# Side-chain chemistry at an antibody interface with TabA

A surface that mixes lysines, carboxylates and exposed leucines poses a chemical problem: a binder must complement both charges while covering the nonpolar patches between them. Here that surface belongs to the bacterial toxin-antitoxin biofilm protein TabA, and the binder is an antibody Fv. All structures and outcomes are computed, not measured.

Target: MNITSLKTKFPKVYKLIAETDVKALLNGRHDLHDGAYVNVETYITQKRTERRFEAHKKFVDVQMILSGTEIIIVRPVEELKNTVSTPYCADKDIEFYTAPNGGKEHLLKENDALVLFPNEAHMPCVAVEAPQQVHKAVFKLPIEFFA

Starting Fv: VH: QVQLQQSGADLVRPGASVKLSCTASGFNFTNIARHWVKQRPEQGLEWIGRIRPLSGETKYAPKFQDKATLTADTSSNTAYLQLSSLTSEDTAVYYCGRMYVGGSWGQGTTLTVSS VL: DIVMTQSQKLMSTSVGDRVSITCKASQIVDIDVAWYQQKPGQSPKPLIYLASNRDTGVPDRFTGSGSGTDFTLTINNVQSDDLADYFCLQEYSSAWTFGAGTKLELK

Predicted structure:
């Protein structure tokens, strides 16, 4: 979805993003207000076969493309219970799953965002047609932001 | 825990310039826009503009575009409002703030322009 | 500039009453309206963002409503602590504008 569409659905998230100078942030982690933070990353997208699904338990992701294009594949964590390849790590708030097929593909381009709740496993960094550089901000937001 | 400390009251002559300051405590303040607001007793609140401290990007209300200059110093977590060619119309309380959920405002700076 | 009109400059009320303060935009501003409370000698305090969402720590008796051009701040069960000036603000355009304010006082 476009960033502006968050205004009605997740107004607190929209206000935080609108007031954050996200494009000026260097790569790495940047702490925000109320327990939120944003990770800024630059990477080369990969084939689906080289990626894994991941999920988080403590934070909601808002993944926002700053430049470039990628596919993020989303499916319910419930469908992946028997595919866990790396068990949940509380320190990093992440669990990984290996599943070759399934999920809904979301094509994201500059200024597109995707909201990913703990029950939604996602496979990010998937190349559209060929590997390309992507610059991305991932807001990590406490669940309270979405109440 | 997040606080905005504004510079003290100032008395200046017409025609002069003044630079008001707004210092934030907290690392995340440099990542969030700073807004400035003017308040005169009979005129209510007027939005002057905002600055994004990291990029230096500014926006101004048209009324203030030739009156105000917003700057920021990220090393000191301080935003500045410079007002030029002062007149009695610039006598007001000036607030700086963060206009997002859970945002905070400074205590205000009283500026008096008098001959 | 978008003009935000608060038609009531002064409203008199009693503790326990329900009060509605209105704000009308000169053109469509979607839901991009905020409400602020200000007591004498104090900085403005945020109450409502994006038309209907209460800011942090704002009591449930404050509710915001509206979209497009017509916006309302409603205070249910008015308390003496609610006696203040109330300002609407549009955040839709690149040049944000406040309403002139509505003062709420006791009868």
């Amino acid at each position: 979805m476009n960033i502006t569409s968050l205004k009605t659905k997740f107004p607190k998230v929209y206000k935080l993003i609108a007031e954050t100078d996200v494009k000026a942030l260097l790569n790495g982690r940047h702490d925000l207000h109320d327990g939120a933070y944003v990770n800024v990353e630059t990477y080369i997208t990969q084939k689906r076969t080289e990626r894994r699904f991941e999920a988080h338990k403590k934070f909601v992701d808002v993944q926002m493309i700053l430049s470039g294009t990628e596919i993020i594949i989303v499916r319910p964590v419930e469908e992946l219970k028997n595919t866990v390849s790396t068990p949940y790590c509380a320190d990093k708030d992440i669990e990984f799953y290996t599943a070759p097929n399934g999920g809904k593909e979301h094509l994201l381009k500059e200024n597109d965002a995707l909201v990913l709740f703990p029950n939604e496993a996602h496979m990010p960094c998937v190349a559209v047609e060929a590997p390309q550089q992507v610059h991305k901000a991932v807001f990590k937001l406490p669940i309270e932001f979405f109440a | 825990q997040v606080q905005l400390q504004q510079s003290g009251a100032d008395l200046v002559r017409p025609g002069a310039s003044v630079k008001l300051s707004c210092t934030a405590s907290g690392f995340n303040f440099t990542n969030i826009a700073r807004h400035w607001v003017k308040q005169r007793p009979e005129q209510g609140l007027e939005w002057i503009g905002r600055i994004r401290p990291l990029s230096g990007e500014t926006k101004y209300a048209p009324k203030f575009q030739d009156k105000a200059t917003l700057t920021a110093d990220t090393s000191s977590n301080t935003a500045y409002l410079q007002l030029s060619s002062l007149t009695s119309e610039d006598t007001a309380v000036y607030y700086c703030g963060r206009m997002y959920v859970g945002g905070s405002w400074g205590q205000g700076t009283t500026l008096t322009v008098s001959s | 500039d978008i003009v935000m009109t608060q038609s009531q400059k002064l409203m008199s009320t009693s503790v326990g009453d329900r009060v509605s303060i209105t704000c009308k935009a000169s053109q469509i501003v979607d839901i991009d309206v905020a409400w602020y409370q200000q007591k004498p000698g104090q900085s403005p305090k945020p109450l409502i963002y994006l038309a209907s969402n209460r800011d942090t720590g704002v009591p449930d008796r404050f509710t915001g409503s509206g979209s497009g051009t017509d916006f309302t701040l409603t205070i249910n069960n008015v308390q003496s602590d609610d006696l203040a000036d109330y300002f609407c603000l549009q955040e839709y355009s690149s040049a944000w504008t406040f309403g002139a304010g509505t003062k709420l006082e006791l009868k």

Binder residues are labelled HC (heavy chain) or LC (light chain), and unlabelled residues are TabA's. Numbering is sequential along each chain. Each variant is compared with the baseline, the best design so far.

## 1. HC I32L

HC Ile32, in CDR-H1, rests against Glu19 and Thr20. The binder is modified through I32L, and its predicted affinity holds steady. Leucine keeps both contacts and reaches His33, while HC Asn31 gains a hydrogen bond to the Asp31 backbone. These additions bring no evident benefit, and the baseline stands.

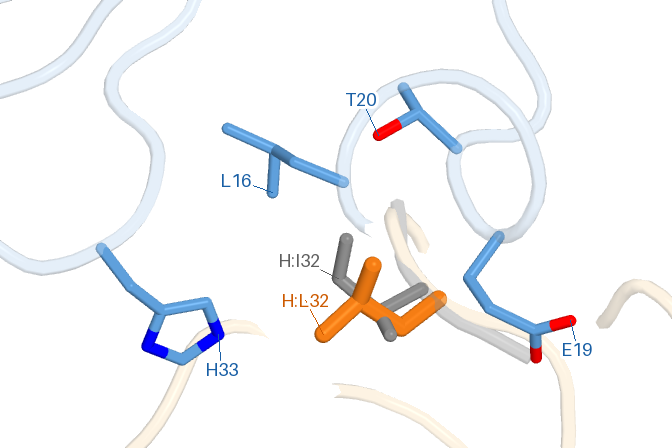
HC I32L beside Glu19, Thr20 and His33, with the old side chain gray, the new one orange and target residues blue. These views use one predicted model apiece and draw its polar contacts as dashes; the description keeps to bonds found in a majority of the models.

## 2. HC N31P

HC Asn31 touches Leu25 and shares a backbone hydrogen bond with Asp21. Checked in silico, N31P looks like an upgrade and enters the baseline. Proline preserves both interactions and adds Leu32, and the HC Leu54 backbone now bonds to Asp21. The nonpolar ring probably suits the two target leucines and may also stiffen the loop.

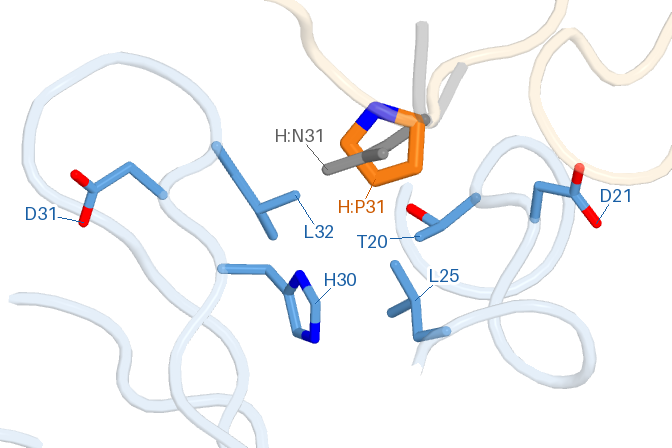
HC N31P with Asp21, Leu25 and Leu32.

## 3. HC R52Q and LC D30Y

HC Arg52, in CDR-H2, hydrogen-bonds to the Ala18 backbone and touches Asp21. LC Asp30, in CDR-L1, forms a salt bridge with Lys7. Compared with the baseline, R52Q with D30Y produces looser predicted binding. Glutamine keeps only the Asp21 contact, and tyrosine finds no lasting partner. Either lost polar interaction could be responsible.

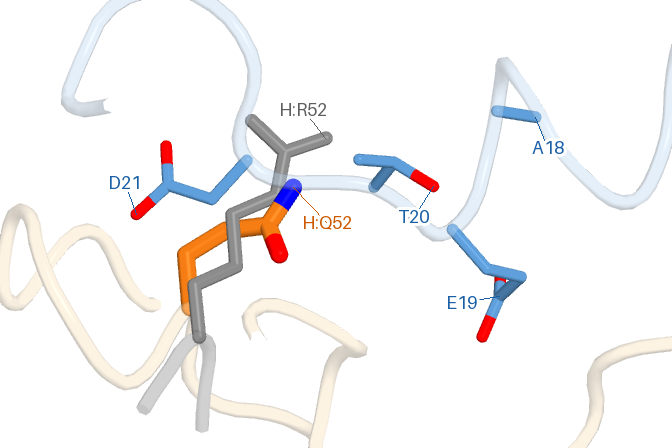
HC R52Q with Ala18 and Asp21.

## 4. HC P31H and HC L54Y

HC Pro31 covers Leu25 and Leu32, and HC Leu54 of CDR-H2 covers Ala24 and Leu25; both backbones bond to Asp21. The P31H and L54Y variant gives a predicted affinity loss. Both new rings reach His30, and tyrosine bonds to the Leu26 backbone. However, HC position 54 loses its Asp21 bond, HC Ile32 leaves Thr20, and HC Glu57 nears the like-charged Asp21. Accommodating larger rings may cost more than their contacts return.

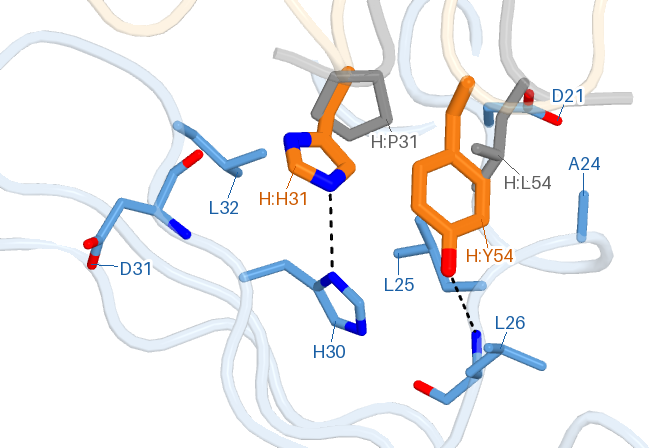
HC P31H and HC L54Y with Asp21, Leu25, Leu26 and His30.

## 5. HC Y100R and LC D32Y

HC Tyr100, in CDR-H3, lies against Leu16, Glu19 and His33, while LC Asp32 forms a salt bridge with Lys7. Swapping in Y100R and D32Y is predicted to leave a far weaker binder. The complex cannot be modelled reliably, so no new contacts can be assigned. Removing a partner of Lys7 and adding positive charge near Lys15 are both plausible causes.

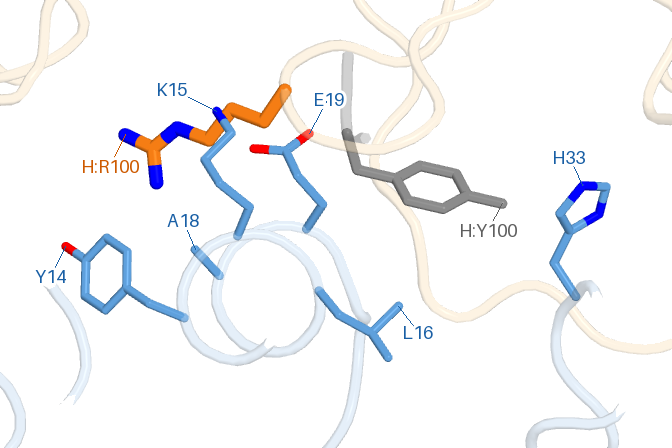
HC Y100R laid onto the baseline pose, with Lys15, Leu16, Glu19 and His33.

## 6. LC L50W

LC Leu50, in CDR-L2, sits among Lys7, Pro11 and Lys15. After L50W, the modelled binder holds TabA far more loosely than the baseline does. No dependable binding geometry emerges; the fused rings of tryptophan may be too bulky for this helical surface.

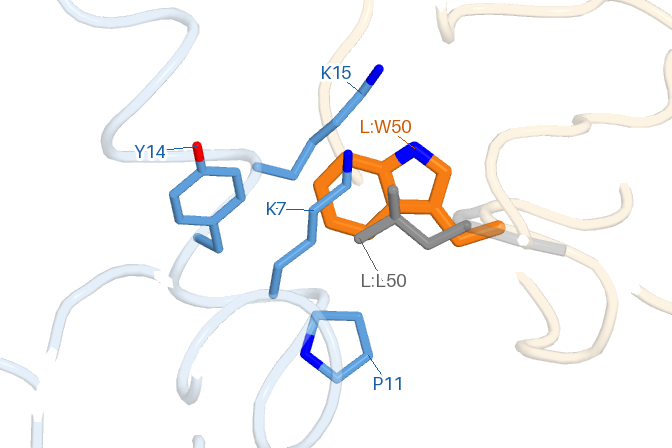
LC L50W with Lys7, Pro11, Tyr14 and Lys15.

## 7. HC Y100E

HC Tyr100 contacts Leu16, Glu19 and His33. When the binder is modified through Y100E, its predicted affinity rises, and the mutation is carried forward. Glutamate retains these neighbours and hydrogen-bonds to His33, although HC Val2 loses His33 and HC Ile32 loses Thr20. The new bond may help, but so may simply removing the large ring.

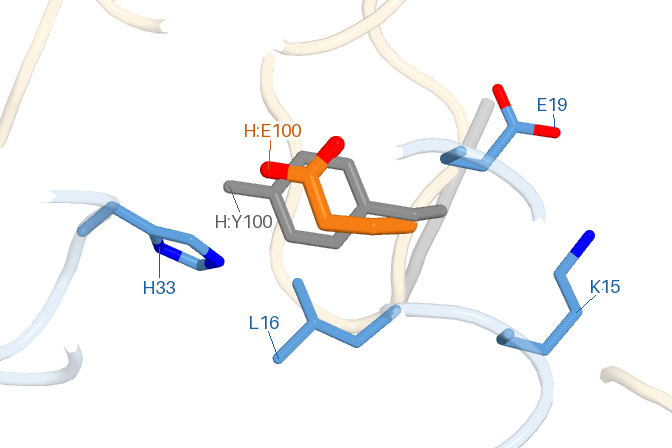
HC Y100E with Leu16, Glu19 and His33.

## 8. HC N28R and LC L50A

HC Asn28, in CDR-H1, grazes Asp31, and LC Leu50 meets Lys7, Pro11 and Lys15. In silico, N28R with L50A looks like a wash, and neither is kept. Arginine forms a salt bridge with Asp31, whereas alanine reaches only Pro11. LC Ile31 also loses Lys7, and LC Asn53 loses Pro11. A gain may offset a loss, or both mutations may matter little.

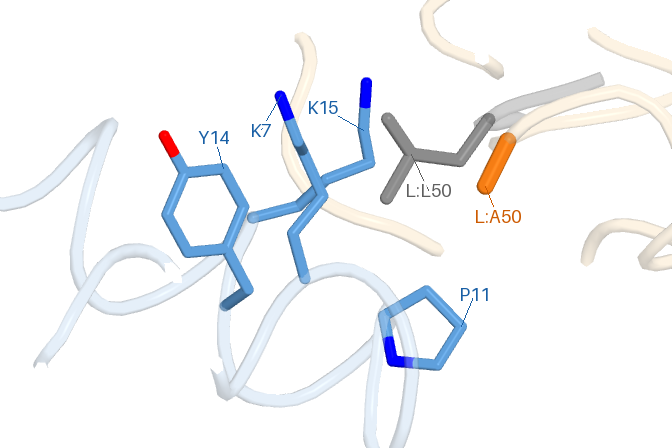
LC L50A with Lys7, Pro11 and Lys15.

## 9. HC S55T

HC Ser55, in CDR-H2, hydrogen-bonds to Asp21 through both backbone and side chain. Against the baseline, S55T produces equivalent predicted binding and is not retained. Threonine keeps both bonds and adds packing against Asp21, while the HC Val101 backbone bonds to His33. The hydroxyl common to serine and threonine probably matters more than the extra methyl.

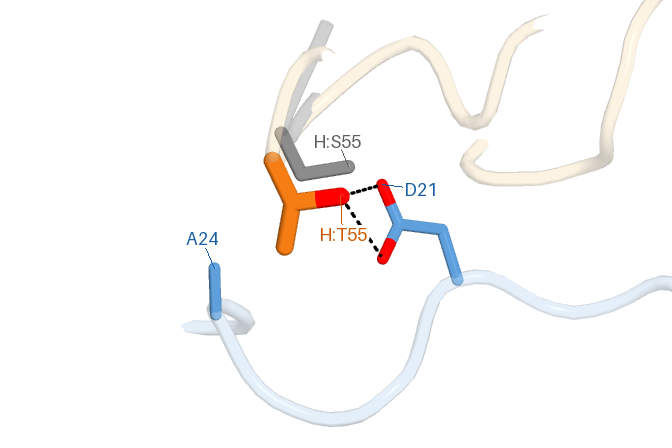
HC S55T with Asp21 and Ala24.

## 10. HC F29S and HC R52Y

HC Phe29, in CDR-H1, only brushes Asp31, while HC Arg52 bonds to the Ala18 backbone and touches Asp21. The F29S and R52Y variant gives a predicted affinity gain and becomes the baseline. Serine makes no persistent contact; tyrosine keeps both of arginine's interactions and adds Thr20. HC Ile32 trades Glu19 and Leu32 for Thr20, HC Leu54 loses its Asp21 bond, and HC Glu57 approaches Asp21. Ring packing with the Ala18 bond intact could explain the gain, but serine may contribute by reshaping its loop.

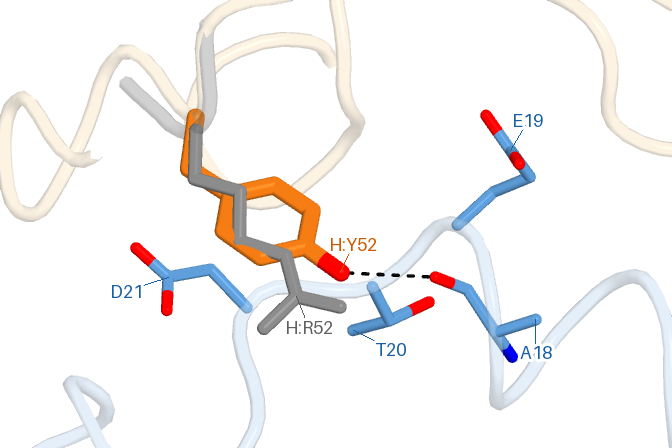
HC R52Y with Ala18, Thr20 and Asp21.

## 11. HC E100L

In this baseline, HC Glu100 touches Leu16, Glu19 and His33 without its earlier hydrogen bond. Swapping in E100L is predicted to leave an equally good binder, so glutamate stays. Leucine loses Leu16, while the backbones of HC Val101 and HC Gly102 bond to His33. Negative charge thus seems unnecessary here, and being smaller than tyrosine may be the shared advantage.

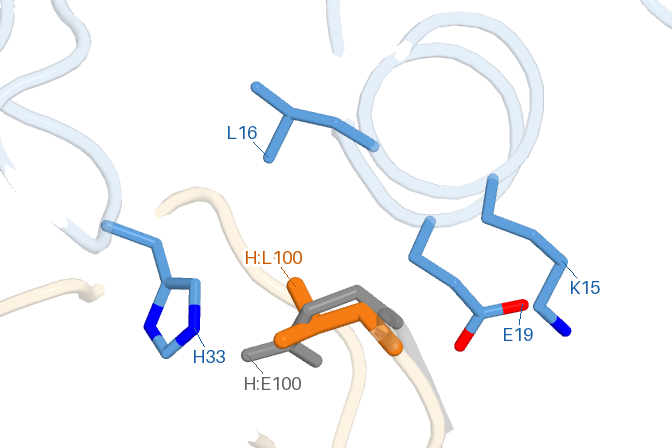
HC E100L with Leu16, Glu19 and His33.

## 12. LC Y49G

LC Tyr49, a framework residue, lies across Pro11, Lys12 and Lys15. After Y49G, the binder is expected to hold TabA more loosely than the baseline does. Glycine makes no stable contact, and the losses spread: HC Pro31 leaves Leu32, HC Tyr52 leaves Thr20, and HC Met99 loses its Lys15 bond, although HC Glu100 regains its His33 bond. The ring probably covers the proline and lysine hydrocarbon and helps seat the whole Fv.

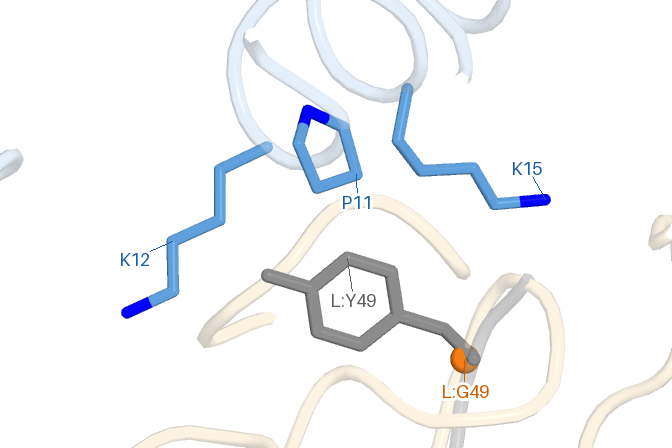
LC Y49G with Pro11, Lys12 and Lys15.

## 13. HC I32Y and HC M99N

HC Ile32 touches Thr20, and the backbone of HC Met99, in CDR-H3, bonds to Lys15. The binder is modified through I32Y and M99N, and its predicted affinity falls. Both new residues contact Glu19, asparagine with a hydrogen bond, but the Lys15 bond disappears and HC Tyr52 loses Thr20. Crowding around Glu19 is possible, though neither mutation is tested alone.

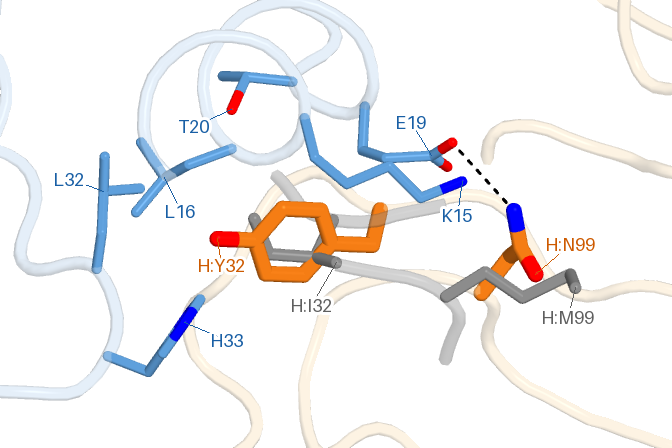
HC I32Y and HC M99N with Lys15, Glu19 and Thr20.

## 14. LC L50F

LC Leu50 contacts Lys7, Pro11 and Lys15. Checked computationally, L50F looks neutral, and the baseline is unchanged. Phenylalanine keeps those contacts and adds Tyr14. The site apparently accommodates a single ring without rewarding it, whereas tryptophan may exceed the available room.

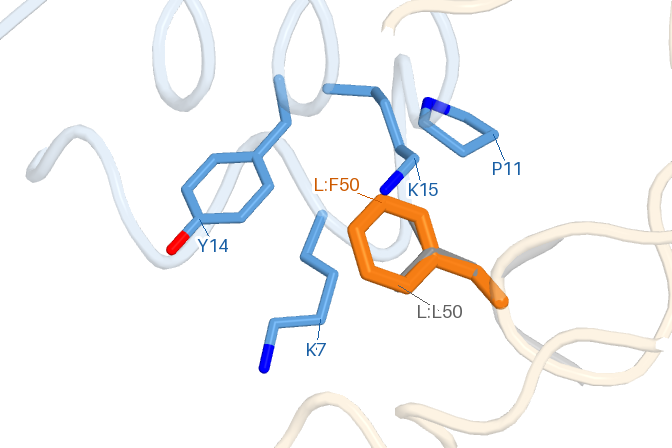
LC L50F with Lys7, Pro11, Tyr14 and Lys15.

## The resulting design and the site's preferences

The best design is variant 10, which carries HC F29S, N31P, R52Y and Y100E with an unchanged LC. Its interface is modelled with confidence, and it is predicted to bind far better than the starting Fv.

Final Fv: VH: QVQLQQSGADLVRPGASVKLSCTASGFNSTPIARHWVKQRPEQGLEWIGRIYPLSGETKYAPKFQDKATLTADTSSNTAYLQLSSLTSEDTAVYYCGRMEVGGSWGQGTTLTVSS VL: DIVMTQSQKLMSTSVGDRVSITCKASQIVDIDVAWYQQKPGQSPKPLIYLASNRDTGVPDRFTGSGSGTDFTLTINNVQSDDLADYFCLQEYSSAWTFGAGTKLELK

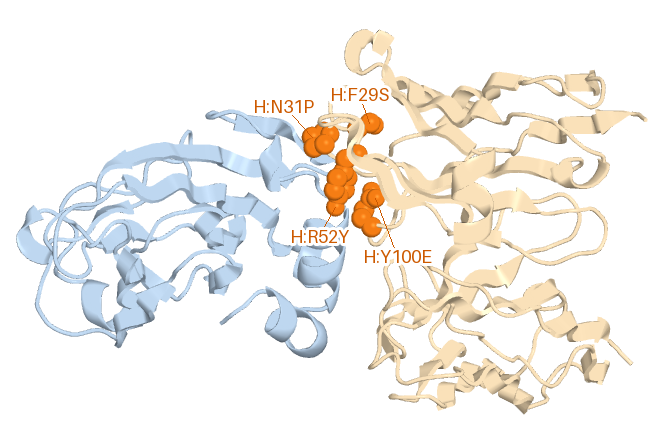
The final complex, with TabA pale blue, the binder pale orange and side chains that differ from the start as orange spheres.

On TabA's lysine-rich helical surface, the predictions favor keeping the aromatic LC Tyr49 over Pro11, with leucine or phenylalanine at LC position 50. The carboxylates of LC Asp30 and LC Asp32 pair with Lys7, and the untested LC Glu91 pairs with Lys15.

From Ala18 to Asp21, the modelled interface rests on hydrogen bonds from the CDR-H1 backbone, HC His35, a small hydroxyl side chain at HC position 55, and a donor such as tyrosine at HC position 52 that reaches Ala18. The predictions also favor proline at HC position 31 against Leu25 and Leu32, and a medium-sized glutamate or leucine at HC position 100.

They disfavor glycine at LC position 49 and tryptophan at LC position 50. On the less certain evidence of paired mutations, they also discourage replacing the acidic partners of Lys7, placing larger rings at HC positions 31, 32 and 54, and introducing HC Gln52, HC Asn99 or HC Arg100. Added contacts tend to bring no predicted benefit when they displace established ones.